The surface covered by this binder ran from a pair of exposed strand edges, past a lysine-rich loop, to a second loop bearing tryptophan, isoleucine and leucine. It belonged to the CSD2 domain of the virulence protein SSD1 from Candida albicans. All the structures and binding outcomes here were estimated by computer, and none was measured.

The target sequence: VWFKPTDKKVPLIAIPTEQAPKDFVENHEKYADRLFVASIKRWPITSLHPFGTLVSNLGPIDSPETEIDSILRDNN

The starting minibinder, 93 residues long: GEAELDRQVDRVIDLFVGRLEDEEVLRAVLFQFAYLAGGSSRAFRRAVRRLLRRVRSRRLRRRIRRAYRALRAAFRADGVTARRFYAVGRLAN

Modelled complex:
């Protein structure tokens, strides 16, 4: 399953299919407006796309943005 | 250390320098440098400098510098952290 970041500078991220919602493959339209947060876990040097995991499912904007800001601060 | 990072950066350059005319490849390589740099602005700049030493085309060098500056600016805005590399986005088939 591909993860398409909203920021064009960030590459497509490969996510294990089992981490996507179980009905995603058959019902991808249901998730068209759903934002997620993904984390890059590894990047084989021979690949132009990293591998990652889904961290959270963003419904409304308040919880996921707060979580993202907290994580960014921890890495600084 | 820095020597390990330099070796990884050089391997990425060896693999992809011939494909940098493709914008998608250029963006991916630069983002991969940021990922390898682990959140260090100094290490990221160092990686880009190593790439620029391997590229002779003035046009391509300008494209690389432009992409570097854009990505560096995004990191300062805290849009993506290099150590954990979190991104907001959508799933696709």
């Amino acid at each position: 399953v591909w993860f398409k970041p909203t920021d064009k500078k960030v590459p497509l991220i490969a996510i294990p299919t089992e981490q996507a919602p179980k009905d995603f493959v058959e019902n991808h339209e249901k998730y068209a407006d759903r934002l997620f947060v993904a984390s890059i876990k590894r990047w084989p040097i021979t690949s132009l796309h990293p591998f990652g995991t889904l961290v959270s499912n963003l419904g409304p904007i308040d919880s996921p943005e707060t979580e993202i800001d907290s994580i960014l601060r921890d890495n600084n | 250390g820095e020597a390990e990072l330099d070796r990884q950066v050089d391997r990425v350059i060896d693999l992809f320098v011939g494909r940098l005319e493709d914008e998608e490849v250029l963006r991916a390589v630069l983002f991969q440098f940021a990922y390898l740099a682990g959140g260090s602005s100094r290490a990221f700049r160092r990686a880009v400098r190593r790439l620029l030493r391997r590229v002779r085309s003035r046009r391509l060098r300008r494209r690389i510098r432009r992409a570097y500056r854009a990505l560096r600016a995004a990191f300062r805005a805290d849009g993506v952290t290099a150590r954990r590399f979190y991104a907001v986005g959508r799933l696709a088939n």

In the starting model, the binder's helices lay against the two loops, while its C-terminal strand paired with the target's backbone. Throughout, substituted residues are the binder's, and the residues they touch are the target's.

Trial 1 was F16->V + D78->M. In helix 1, F16 rested on target L48, and in helix 4, D78 grazed target L72. Under these substitutions, the predicted interface became stronger, and both were carried forward. V16 only brushed L48, whereas M78 packed against target I71 and L72. Removing an acid beside those hydrophobic residues may have helped, but the two effects were not separated.

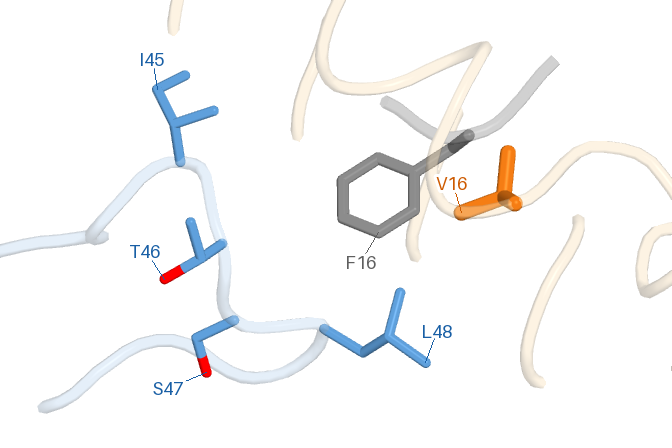
F16->V beside target I45 to L48, with the old side chain gray, the new one orange and target residues blue. Here and below, any dashes link polar atoms that lie close in one sampled model; the text follows the consensus of the predictions, so the two can differ.

Trial 2, R27->Y, replaced a helix 2 arginine that leaned on target K8. With tyrosine included, the binder was predicted to slightly outbind the running best, so it stayed. Y27 lay against target K9, where the ring probably suited the lysine's hydrocarbon stem.

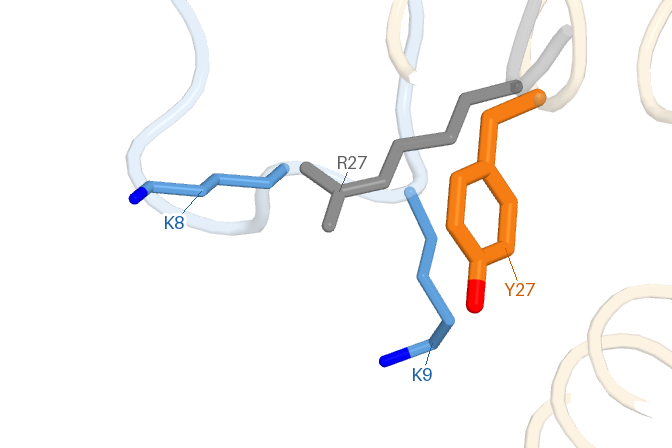
R27->Y near target K8 and K9.

Trial 3 was Y86->V, in the loop before the binder's strand. The tyrosine touched target V37, S39, V55, R73 and N75. This substitution was expected to weaken the complex and was set aside. Valine reached only V37 and L72, and a backbone hydrogen bond to target R73 disappeared. It seemed too small to span the patch.

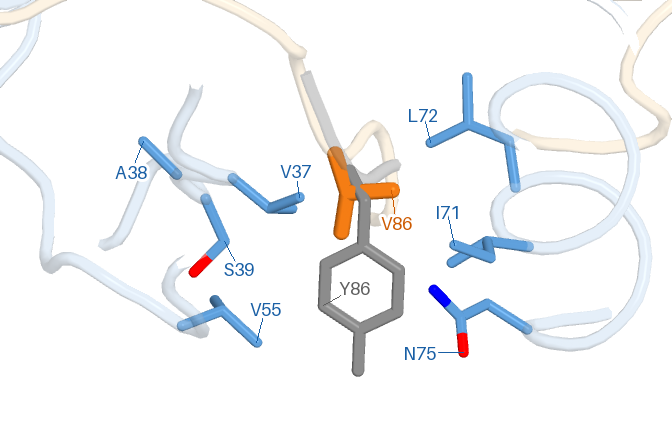
Y86->V with target V37, S39, V55, L72 and N75.

Trial 4 combined V16->F + A70->D. V16 skimmed target L48, and A70, in helix 4, just reached target K9. Under this pair, the modelled interface became far weaker. F16 settled back onto L48 and D70 pressed on K9 without a salt bridge, while binder L36, M78 and F85 lost hydrophobic contacts. Shielding an unpaired acid from water may have been costly.

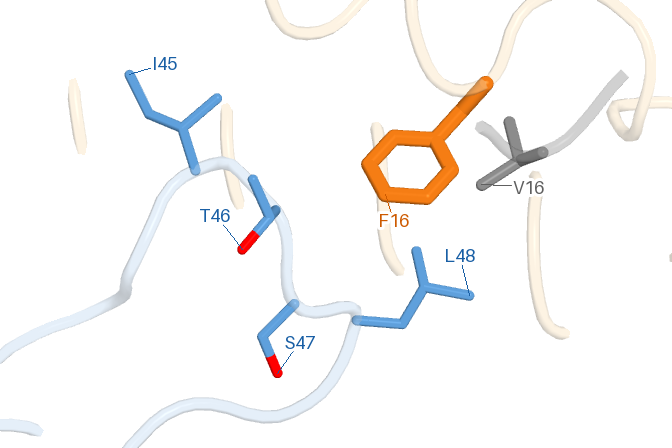
V16->F against target I45 to L48.

Trial 5, A87->W, changed a strand alanine that touched target F3 and paired with the backbone of target A38. With tryptophan there, the binder was predicted to fall far short of the running best. The model could no longer place it reliably, so I can only infer that the large ring had no room between the paired strands.

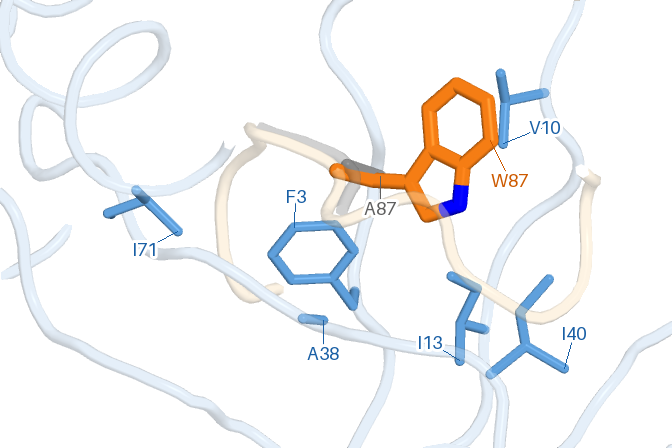
A87->W among target F3, V10, I13, A38 and I40.

Trial 6 was V16->F + A74->L. V16 had only a light hold on target L48, as did A74, in helix 4, on target K9 and L72. The pair was expected to leave the complex about unchanged and was not kept. F16 met target S47 and L48, and L74 took over the K9 contact from binder L71. Since F16 was tolerated here, D70 became the likelier culprit in trial 4.

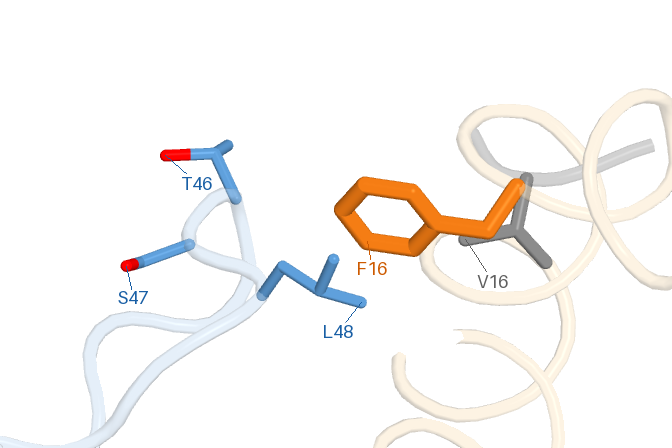
V16->F beside target T46, S47 and L48.

Trial 7 was Q32->K + L91->F. In helix 2, Q32 lay on target W43, while the strand's L91 sat among target V1, F24, F36 and L54. Under these changes, the computed interface became far weaker. Yet K32 hydrogen-bonded to the backbone of target P44, I45 and S47, and F91 reached further hydrophobic residues. Binder V12, A28 and L36 lost their hold on target I45 and L48, so perhaps fitting the larger ring shifted the helices.

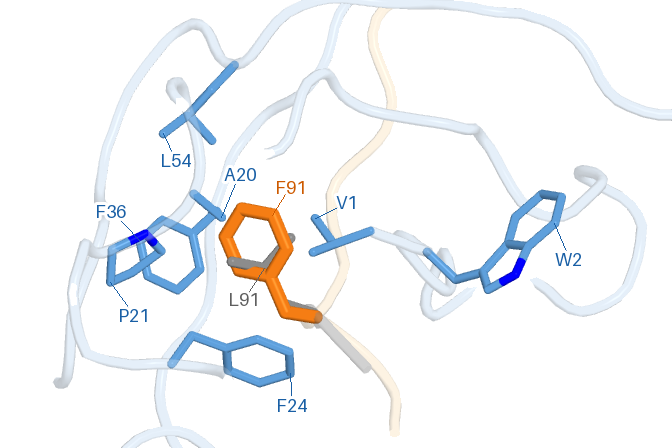
L91->F among target V1, A20, P21, F24, F36 and L54.

Trial 8, R84->H, replaced a loop arginine that formed a salt bridge with target D74. With histidine included, the binder was predicted to track the running best closely, and arginine stayed. H84 found no lasting partner, suggesting that the bridge had been worth little.

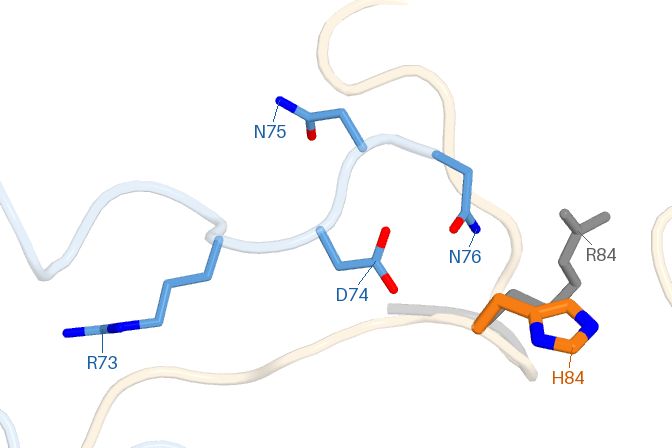
R84->H near target R73 to N76.

Trial 9 altered the binder's tip with A92->F + N93->V. A92 paired with the backbone of target W2 and touched target K4, while N93 touched target F24. The pair was expected to weaken the complex. F92 kept the pairing and added packing on target W2 and L12, and V93 added target H28. However, binder V25, A28 and L36 came away from target L48 and I45, which may have outweighed those gains.

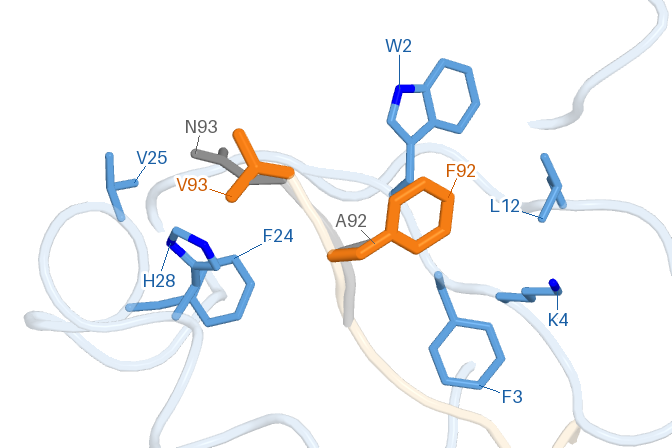
A92->F + N93->V with target W2, K4, L12, F24 and H28.

Trial 10 was Y27->E + F85->E. Y27 rested on target K9, and the loop residue F85 on target V10 and L72. Under the two glutamates, the predicted interface became far weaker, and no trustworthy arrangement emerged. Putting a charge against hydrophobic V10 and L72 was a plausible cause, although losing either ring could have mattered.

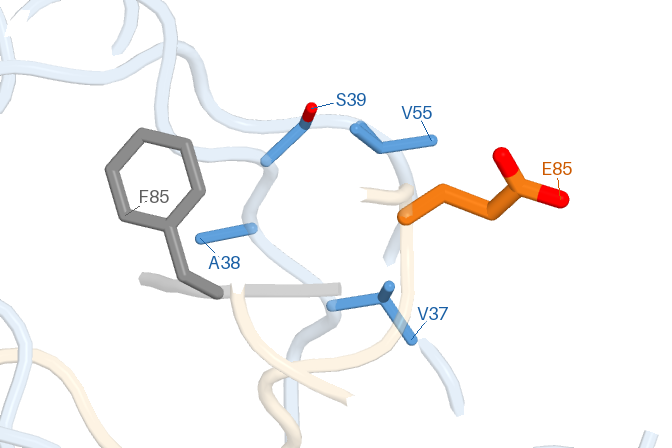
F85->E near target V37, A38, S39 and V55, with the old binder laid onto the new pose.

Trial 11 was L71->Y + R84->A. L71, in helix 4, touched target K9, and R84 bridged to target D74. With both substitutions, the binder was predicted to underperform the running best by a wide margin. Its placement was too uncertain to read contacts. The bridge had looked dispensable in trial 8, so I suspected the bulkier tyrosine, without being able to clear the alanine.

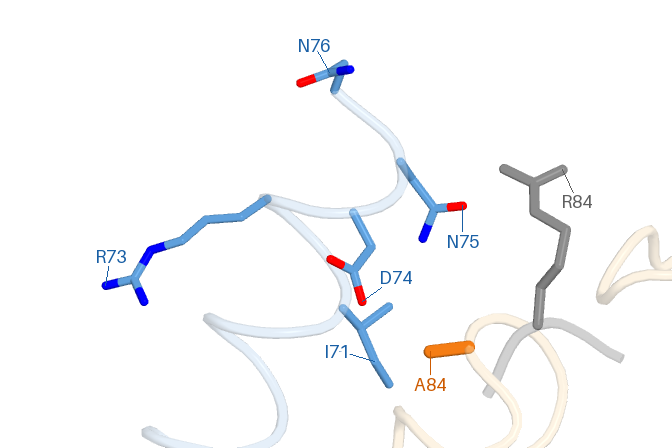
R84->A beside target I71 and R73 to N76.

Trial 12 made two helix 4 substitutions, A74->L + M78->R. A74 grazed target K9 and L72, and M78 lay on L72. The pair was expected to strengthen the complex, and it entered the running best. L74 packed against K9 in place of binder L71, while R78 scarcely reached target N76. These contacts did not readily explain the gain, especially as L74 had brought none alongside F16.

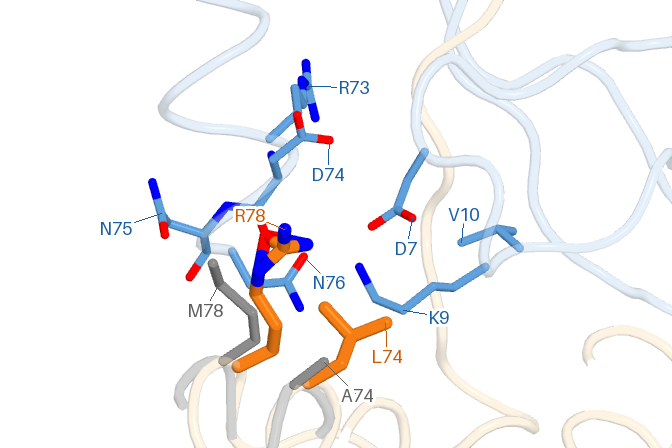
A74->L + M78->R with target D7, K9, V10 and R73 to N76.

Trial 13 was V80->S + G89->Y. The loop's V80 touched target N76, and the strand's G89 paired with the backbone of target F36. Under these substitutions, the modelled interface became neither stronger nor weaker, and neither was kept. Both contacts survived, and Y89 nestled among target F3, K4, P5, V10, I13 and A38. Binder F85 and A87 lost V10 and F3, so the ring may simply have displaced its neighbours.

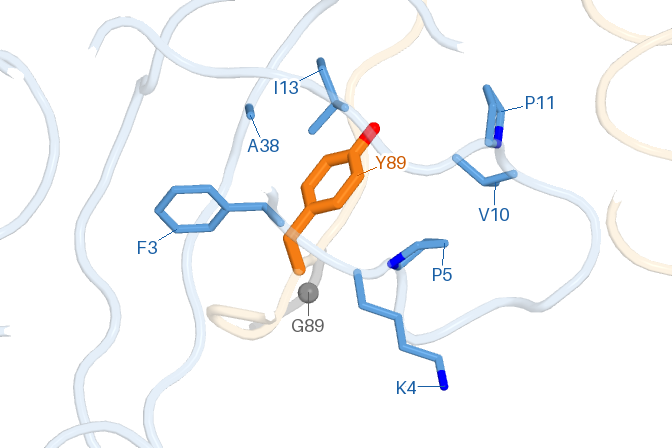
G89->Y among target F3, P5, V10, I13 and A38.

Trial 14 was Q32->K + R78->A, at residues that rested on target W43 and brushed target N76, respectively. With this pair, the binder was predicted to stay level with the running best, which stood. K32 made the same backbone bonds as before, and A78 hardly touched the target. Arginine therefore seemed inessential at 78, and F91 looked the likelier problem in trial 7.

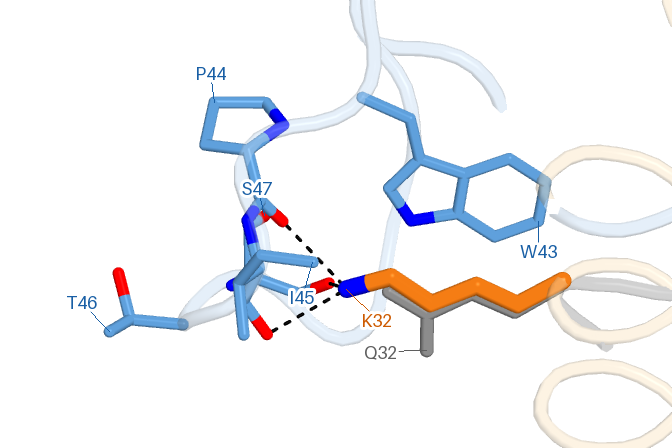
Q32->K beside target W43 to S47.

Trial 15 was A92->V alone, at the alanine that paired with target W2 and touched target K4. It was expected to leave the complex essentially unchanged and was not retained. Valine preserved the backbone bond and added packing on W2, suggesting that the pairing mattered more than extra side-chain contact.

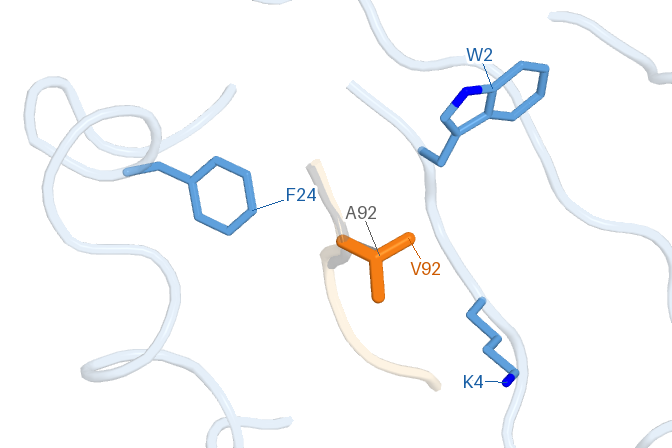
A92->V with target W2, K4 and F24.

Trial 16 changed helix 2 with A28->W + Y35->L. A28 sat against target L48, and Y35 against target I40 and W43. Under this pair, the computed interface became far weaker, with no dependable binding geometry. Tryptophan may have crowded the target loop, or leucine may have failed to replace the aromatic packing.

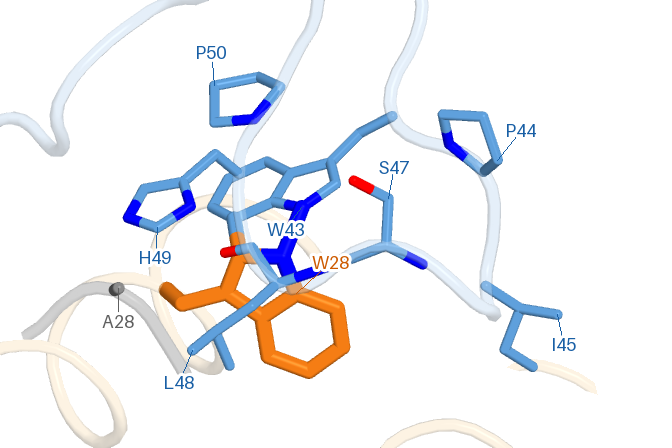
A28->W near target W43, I45, L48 and P50.

Trial 17 was R78->H + A92->V. R78 skimmed target N76, and A92 lay along target W2 and K4. With both included, the binder was predicted to match the running best, so neither was adopted. H78 formed hydrogen bonds with target D74 and N76, and V92 again packed on W2. Binder V25 and A28 lost target L48, possibly cancelling any benefit.

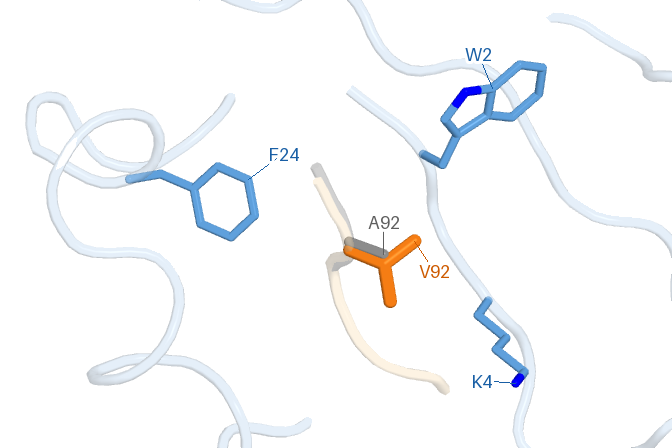
A92->V beside target W2, K4 and F24.

Trial 18 was Q32->K + V88->I. Q32 touched target W43, while the strand's V88 hydrogen-bonded to target T6 through its backbone and touched target L35 and L58. The pair was expected to leave the complex much as it was, and was not kept. K32 again bonded to the loop's backbone, and I88 held T6 and L35 but lost L58. Either branched side chain seemed compatible with the strand.

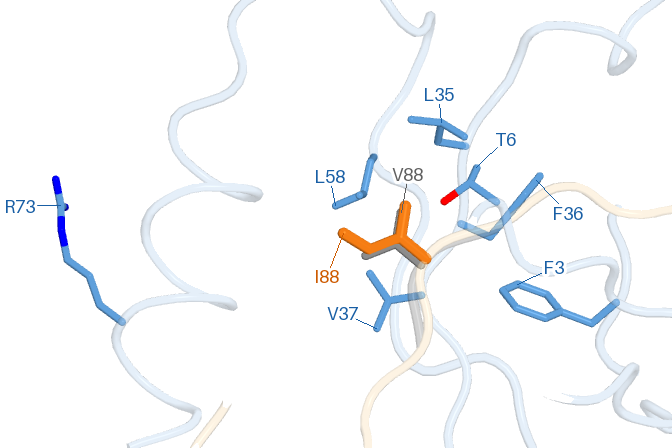
V88->I with target T6, L35, V37 and L58.

Trial 19 was V25->W + N93->W. V25, in helix 2, touched target L48, and N93 touched target F24. Under the two tryptophans, the predicted interface became neither stronger nor weaker, and the running best stood. W25 stayed on L48, and W93 spread over target V1, T17, F24 and V25. Contacts lost by binder L15, A28 and R90 may have offset that reach.

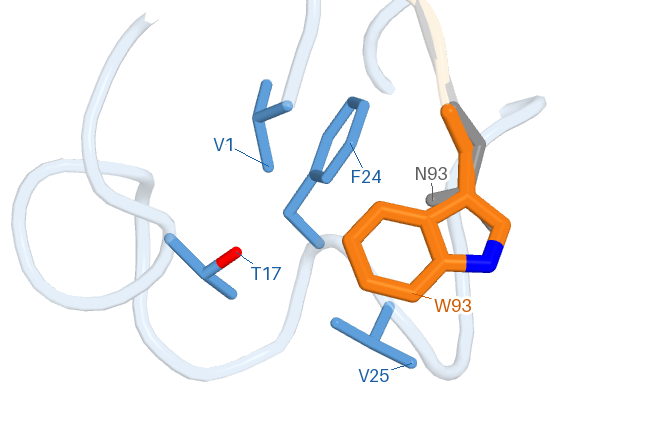
N93->W among target V1, T17, F24 and V25.

The best design overall was therefore that of trial 12, carrying F16->V + R27->Y + A74->L + D78->R. Its predicted binding was far better than the start's, with moderate confidence in the modelled interface.

Its sequence: GEAELDRQVDRVIDLVVGRLEDEEVLYAVLFQFAYLAGGSSRAFRRAVRRLLRRVRSRRLRRRIRRAYRALRALFRARGVTARRFYAVGRLAN

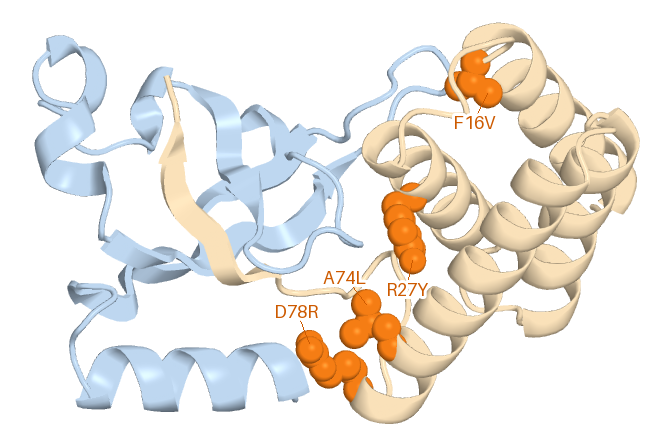
The whole final complex, with the target pale blue, the binder pale orange and side chains that differ from the start as orange spheres.

So what did this target want? The predictions favored a binder strand from 87 to 92, paired with the backbone of target W2, K4, T6, F36 and A38. They favored a small residue at 87, a branched one at 88 and probably leucine at 91. Just ahead of the strand, they favored tyrosine at 86 across target V37, S39 and V55, and probably a hydrophobic ring at 85.

On the helices, the favored design covered target I45 and L48 with binder V12, V25, A28 and L36, met target W43 with the rings of binder F31 and Y35, and flanked target K9 with uncharged binder Y27, A70 and L74. Binder positions 78 and 89 appeared more permissive. The predictions argued most clearly against great bulk at 87 and shrinking 86. From paired substitutions only, they also cautioned against acids at 27, 70 and 85, larger rings at 28, 71 and 91, losing the ring at 35, and combining F92 with V93. Above all, they favored keeping strand and helices seated together, since added contact at one site often came with losses at another.